Researcher: The target is the SAV-6107-like HEPN domain-containing protein from Corynebacterium, possibly just one domain of it.

Target sequence: MGQVISATARRTQRQGGQPSKRQRFLTQAALLLADARADAGNGRMDQALEKAYQAGLRTAGACVAASATVSKRRRLPSSAWDRLVLVGAEEKEWAEKFRAYSRTRSRLASGIDREVADQVVFDLMDLAARFLEMAETGTHDFDGLGDQAA

Starting minibinder: MSRRRLRRLVREATREAAGDNPEIAAEVIAAAERFLRASPGFSPTTILGMVLFLVGKAIRRRRERAR

Predicted structure:
Amino acid sequence: MGQVISATARRTQRQGGQPSKRQRFLTQAALLLADARADAGNGRMDQALEKAYQAGLRTAGACVAASATVSKRRRLPSSAWDRLVLVGAEEKEWAEKFRAYSRTRSRLASGIDREVADQVVFDLMDLAARFLEMAETGTHDFDGLGDQAA
Amino acid sequence: MSRRRLRRLVREATREAAGDNPEIAAEVIAAAERFLRASPGFSPTTILGMVLFLVGKAIRRRRERAR
Repeated sequence: MGQVISATARRTQRQGGQPSKRQRFLTQAALLLADARADAGNGRMDQALEKAYQAGLRTAGACVAASATVSKRRRLPSSAWDRLVLVGAEEKEWAEKFRAYSRTRSRLASGIDREVADQVVFDLMDLAARFLEMAETGTHDFDGLGDQAA
Repeated sequence: MSRRRLRRLVREATREAAGDNPEIAAEVIAAAERFLRASPGFSPTTILGMVLFLVGKAIRRRRERAR
């Protein structure tokens, strides 16, 4: 009973019906981040880093899905971070911060590095938490076609 | 986070995991302060996770030494 469910997960449950693509991505990100925190608490730092990075990827997906400009394009970059850059200048900064961890993630996944510093894992989990919070509460790049009365 | 709030958090987490144990709490406070010097902007959720990690680590070290 000690698990904390994010506000996004609660909102999805309350809405009923089918959640939006944005909502599904944010729910996935929140669950990954909770799992990363559990892994870190048990000393499984490589797994915690991977799940925190994946939480960033899901959060990026939510931002892209919410962007009216980007979500409608038929041709998008294959990289989640390249797609996120297209959303806006703030999103580009988030993408750059996460890309700083790509080499560490790759080396752990391939077995080239056998361990990762605890500080690095907590830095990435904190980054993922801040990014998720931004995406949950931020203004969507959505022109509001359904909201305009004019 | 203030130093006072951090120390209270550590003592509470230590009590929940291992009972009142001043040696574990002191070890964890010192380690948490090192973490926060390197990353002073940690969110409260990250600080809690870090503290729980450090408490668990301190407990495991003591169990290993007691073998």

Modeller: All structures and binding effects here are computed rather than measured.

Researcher: What happens with methionine in place of the binder's loop residue Phe42 and glutamine in place of Phe53, on helix 3?

Modeller: Predicted affinity is much lower. Phe42 rests against the target's Phe122, Asp123 and Asp126, whereas methionine keeps only Asp126. Gln53 abandons target Met45, Asp118 and Phe122 for Arg37 and Gly41. The binder shifts, losing hydrogen bonds from its Ser39 and Ser43.

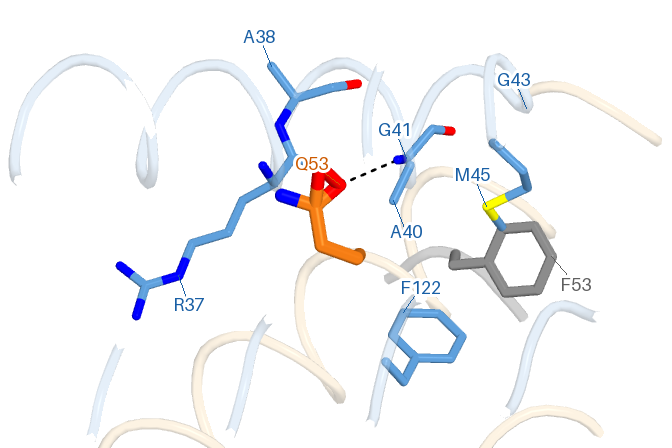
Glutamine in place of Phe53 near target Arg37, Gly41 and Phe122, with the old side chain gray, the new one orange and target residues blue. Dashes in these pictures mark polar contacts in a single prediction; the text goes by what most predictions agree on, which may be fewer bonds.

Researcher: And lysine in place of Phe42, with asparagine in place of Phe53?

Modeller: Computed binding drops sharply, and no reliable bound arrangement emerges. Both rings again leave target Phe122, which suggests that it needs nonpolar cover.

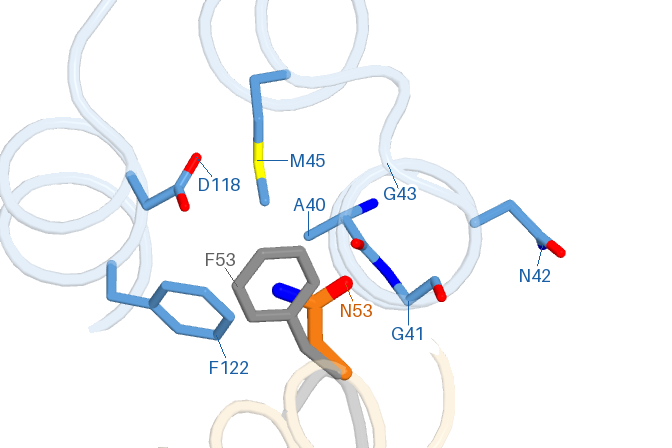
Asparagine in place of Phe53, overlaid on the earlier pose near target Met45, Asp118 and Phe122.

Researcher: What about tryptophan in place of Phe35, on helix 2, with asparagine in place of Phe42?

Modeller: The calculation strongly disfavors the pair. Trp35 retains phenylalanine's packing against target Asp118, Gln119 and Phe122, but not the backbone hydrogen bond to Gln119. Asn42 reaches only target Asp126. Either mutation could be responsible.

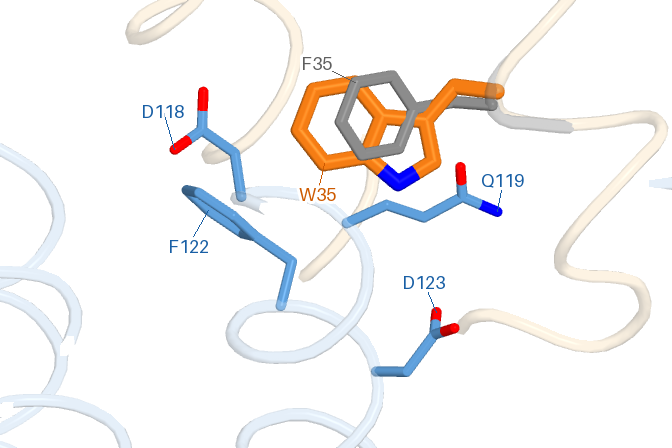
Tryptophan in place of Phe35 near target Asp118, Gln119 and Phe122, with the old binder overlaid on the new pose.

Researcher: Methionine in place of Arg3, on helix 1, and alanine in place of Arg60, on helix 3?

Modeller: That is far inferior by the score, with no dependable pose. Arg3 has no lasting target contact and Arg60 only grazes target Gly41, so contacts don't explain the loss.

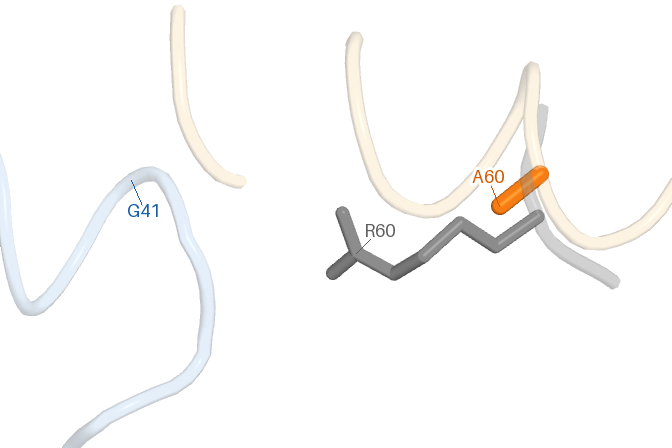
Alanine in place of Arg60 near target Gly41.

Researcher: On helix 3, how do glutamine in place of Thr45 and leucine in place of Lys57 fare?

Modeller: They are computed to be very unfavorable, and the binder's placement becomes uncertain. Thr45 lies against target Arg37, while Lys57 forms a salt bridge with target Asp118. Leucine cannot supply that charge, which may contribute.

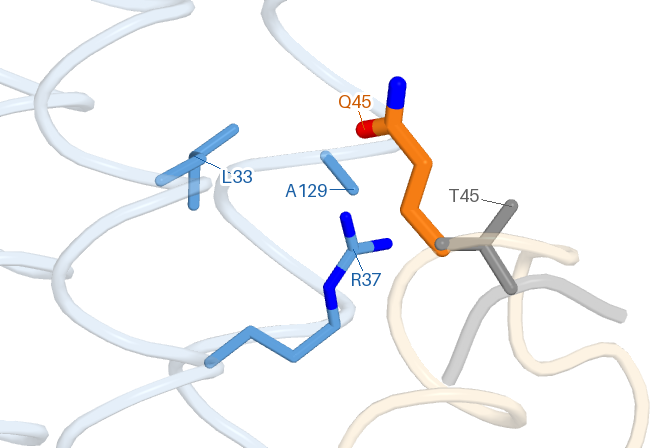
Glutamine in place of Thr45 near target Leu33, Arg37 and Ala129.

Researcher: Suppose we take leucine in place of Phe35 and glutamine in place of Met50, on helix 3.

Modeller: Predicted affinity is far lower, without a credible complex. Both original residues touch target Phe122, so trading a ring and a nonpolar chain for smaller or more polar groups plausibly weakens that packing.

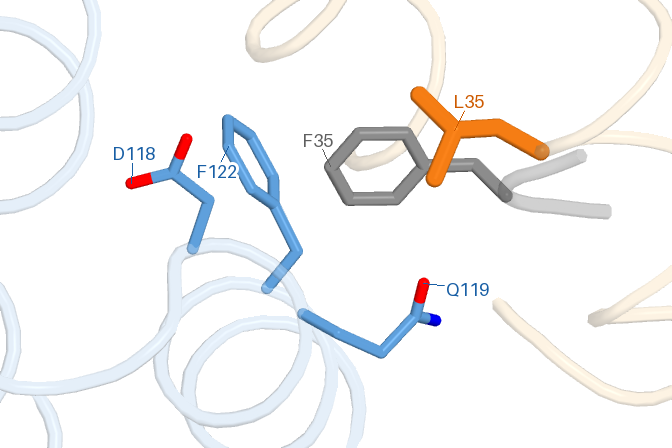
Leucine in place of Phe35, overlaid on the earlier pose near target Asp118, Gln119 and Phe122.

Researcher: What does histidine in place of Phe35 do alone?

Modeller: Computed binding goes down. Histidine hydrogen-bonds to target Gln119 and still meets Phe122, but loses Asp118, and binder Ala38 lets go of Gln119. Gains at binder Thr45 and Phe53 apparently don't compensate.

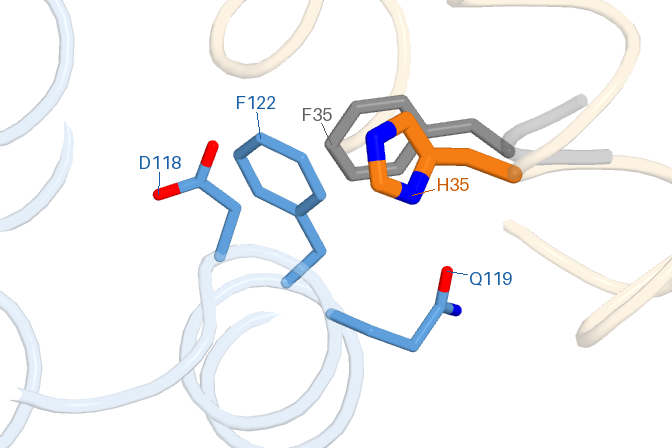
Histidine in place of Phe35 near target Asp118, Gln119 and Phe122.

Researcher: And histidine in place of Phe35 together with glutamate in place of Arg5, on helix 1?

Modeller: This variant is also disfavored by the calculation. His35 makes the same contacts, and neither residue at position 5 engages the target consistently. The starting design remains the incumbent.

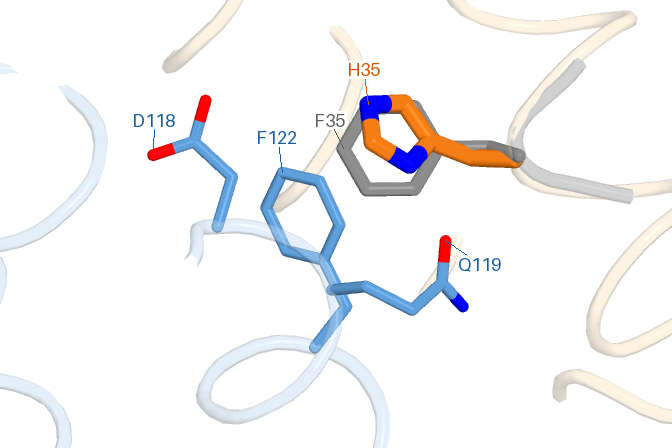
Histidine in place of Phe35, in the Glu5 variant, near target Asp118, Gln119 and Phe122.

Researcher: How about valine in place of Gly49, on helix 3?

Modeller: Predicted affinity is higher, making this the incumbent. Glycine hardly reaches target Phe122, while valine settles against target Arg37, probably filling empty space. Binder Phe53 also gains target Gly43, although binder Phe35 loses its backbone hydrogen bond to Gln119 and Ala38 its packing there.

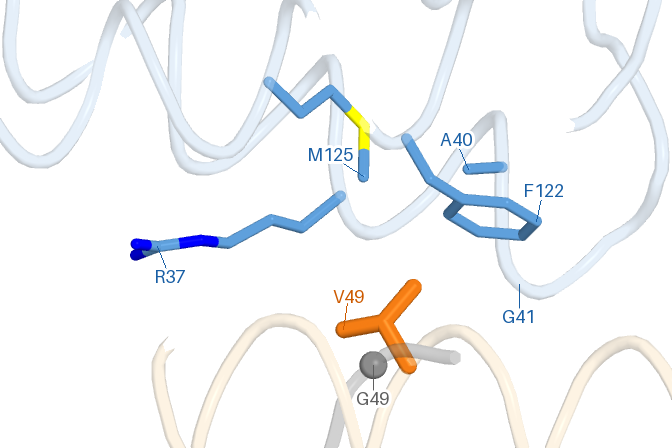
Valine in place of Gly49 near target Arg37, Ala40 and Met125.

Researcher: What comes of valine in place of the loop's Ser43 and glycine in place of Phe53?

Modeller: Computed binding falls steeply, and no pose can be trusted. Valine lacks serine's hydroxyl for bonding to target Asp126. Glycine leaves no side chain to cover target Gly43, Met45, Asp118 and Phe122, and may also loosen the helix.

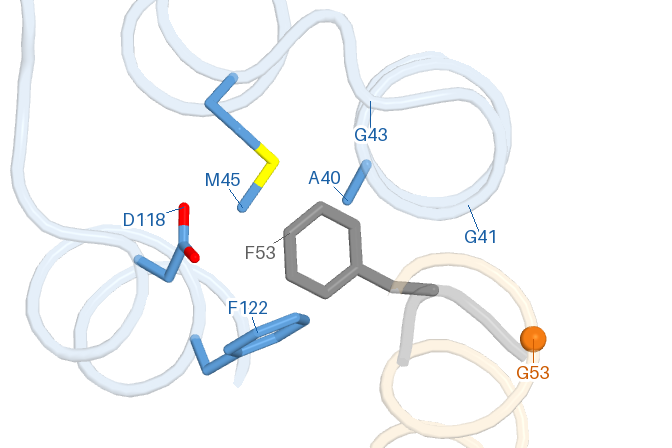
Glycine in place of Phe53, overlaid on the earlier pose near target Gly43, Met45, Asp118 and Phe122.

Researcher: And histidine in place of Phe35 with aspartate in place of Thr45?

Modeller: The pair is superior by the score and joins Val49 in the incumbent. Asp45 keeps threonine's packing on target Arg37 and adds a salt bridge. His35 again gives up target Asp118 and hydrogen-bonds to Gln119. Its earlier losses make the new charge pair the likelier source of the gain, but Asp45 isn't tested alone and Val49 changes the setting.

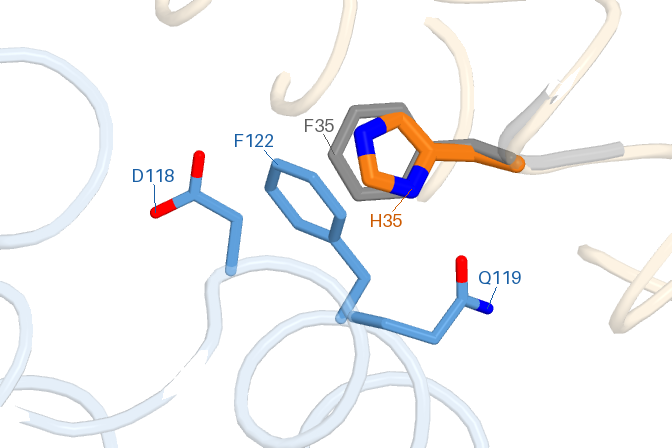
Histidine in place of Phe35, in the Asp45 variant, near target Asp118, Gln119 and Phe122.

Researcher: What about lysine in place of Phe53?

Modeller: Predicted affinity is essentially unchanged, so the incumbent stays. Lysine's long chain preserves the ring's contacts and adds target Ala40. It forms a salt bridge with target Asp118, but binder Lys57 loses its own, so the effects may cancel.

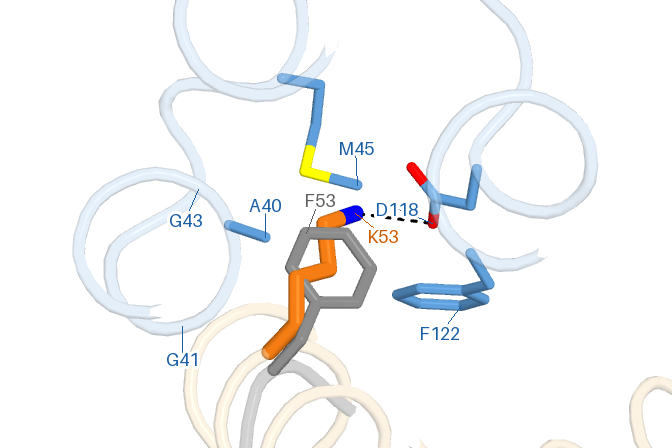
Lysine in place of Phe53 near target Ala40, Met45, Asp118 and Phe122.

Researcher: Tryptophan in place of Phe42?

Modeller: Computed binding holds about level, and Phe42 stays. Tryptophan keeps target Phe122, Asp123 and Asp126, reaches Gln119 and hydrogen-bonds to Asp123. A larger ring seems to fit, though the extra contacts bring no clear benefit.

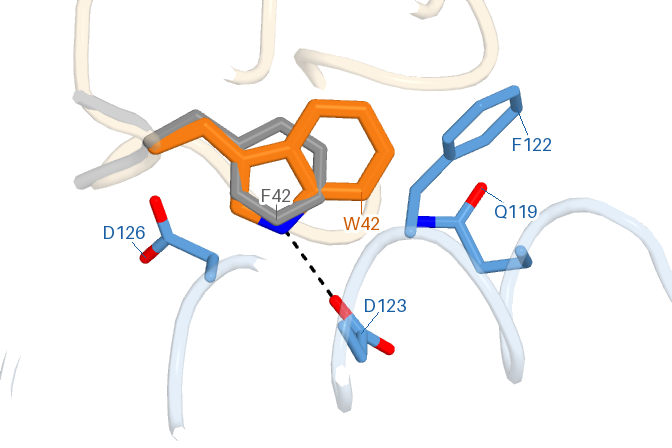
Tryptophan in place of Phe42 near target Gln119, Phe122, Asp123 and Asp126.

Researcher: What follows from proline in place of Ser43 and threonine in place of Val49?

Modeller: The combination is computed to be highly unfavorable, with no convincing docked position. Proline has neither a backbone NH nor a hydroxyl to offer target Asp126, and threonine makes valine's contact with target Arg37 more polar. Either could hurt.

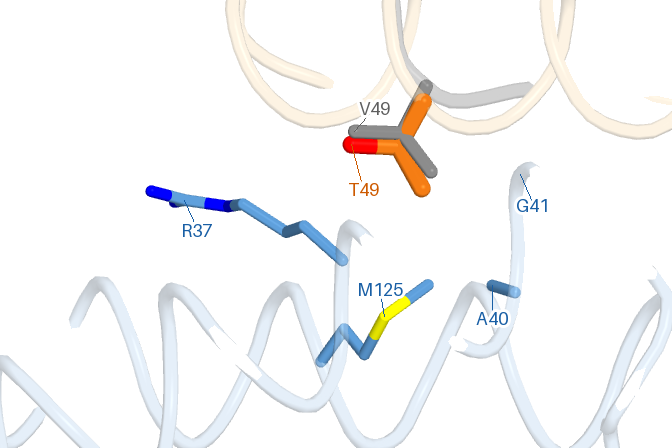
Threonine in place of Val49 near target Arg37, Ala40 and Met125.

Researcher: And leucine in place of Ser43 with tyrosine in place of Phe53?

Modeller: The calculation favors this variant, which becomes the incumbent. Leu43 gives up serine's side-chain hydrogen bond to target Asp126, keeps the backbone one, and packs against target Ala129 and Arg130. The hydroxyl therefore looks dispensable. Tyr53 retains phenylalanine's contacts and adds target Ala40. Their separate contributions are unknown.

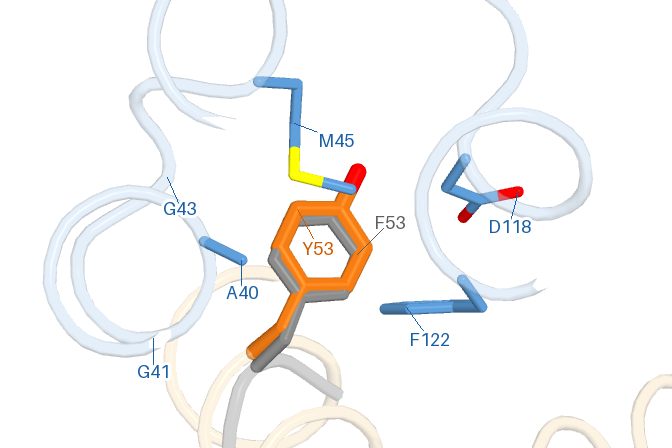
Tyrosine in place of Phe53 near target Ala40, Gly43, Met45, Asp118 and Phe122.

Researcher: What about phenylalanine in place of Arg60?

Modeller: Predicted affinity is much lower, and the pose becomes unreliable. Arg60 only brushes target Gly43, so contacts offer little explanation. Both variants that replace it remove positive charge, which might matter near this acidic surface.

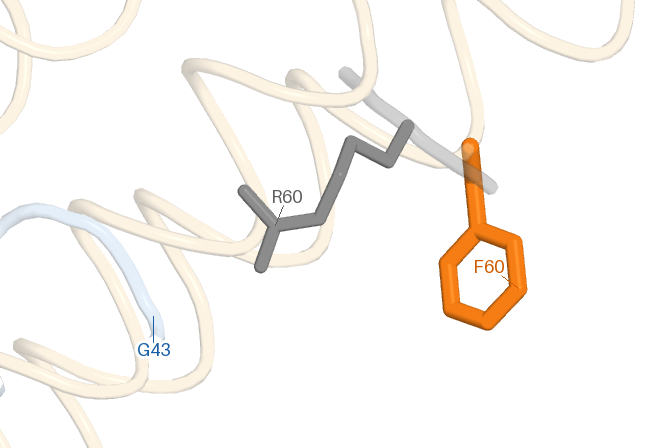
Phenylalanine in place of Arg60, overlaid on the earlier pose near target Gly43.

Researcher: Which design is best overall?

Modeller: The incumbent carrying His35, Leu43, Asp45, Val49 and Tyr53. Its predicted affinity is far higher than the starting design's, and its interface is modelled with confidence.

Final minibinder: MSRRRLRRLVREATREAAGDNPEIAAEVIAAAERHLRASPGFLPDTILVMVLYLVGKAIRRRRERAR

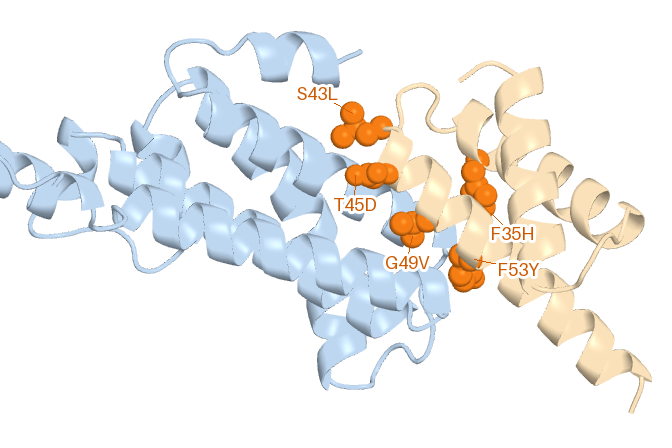
The whole final complex, with the target pale blue, the binder pale orange and side chains that differ from the start as orange spheres.

Researcher: So what does this target want from a binder?

Modeller: The predictions favor surrounding target Phe122 with binder His35, an aromatic ring at 42, Thr46, Met50 and a large side chain at 53, preferably aromatic, though lysine is tolerated. They also favor nonpolar packing from binder Val49 against target Arg37, Ala40 and Met125, and from binder Leu43 against target Ala129 and Arg130.

Around that core, the favored design pairs binder Asp45 with target Arg37 and binder Lys57 with target Asp118. Hydrogen bonds link binder His35 to target Gln119, Ser39 to target Gln119 and Asp123, and Thr46 and the backbone at 43 to target Asp126. His35 is favored only alongside Asp45 and Val49.

The predictions argue against nonaromatic residues at binder position 42, short side chains at 53, proline at 43 and replacing Arg60, although most of that evidence comes from paired mutations.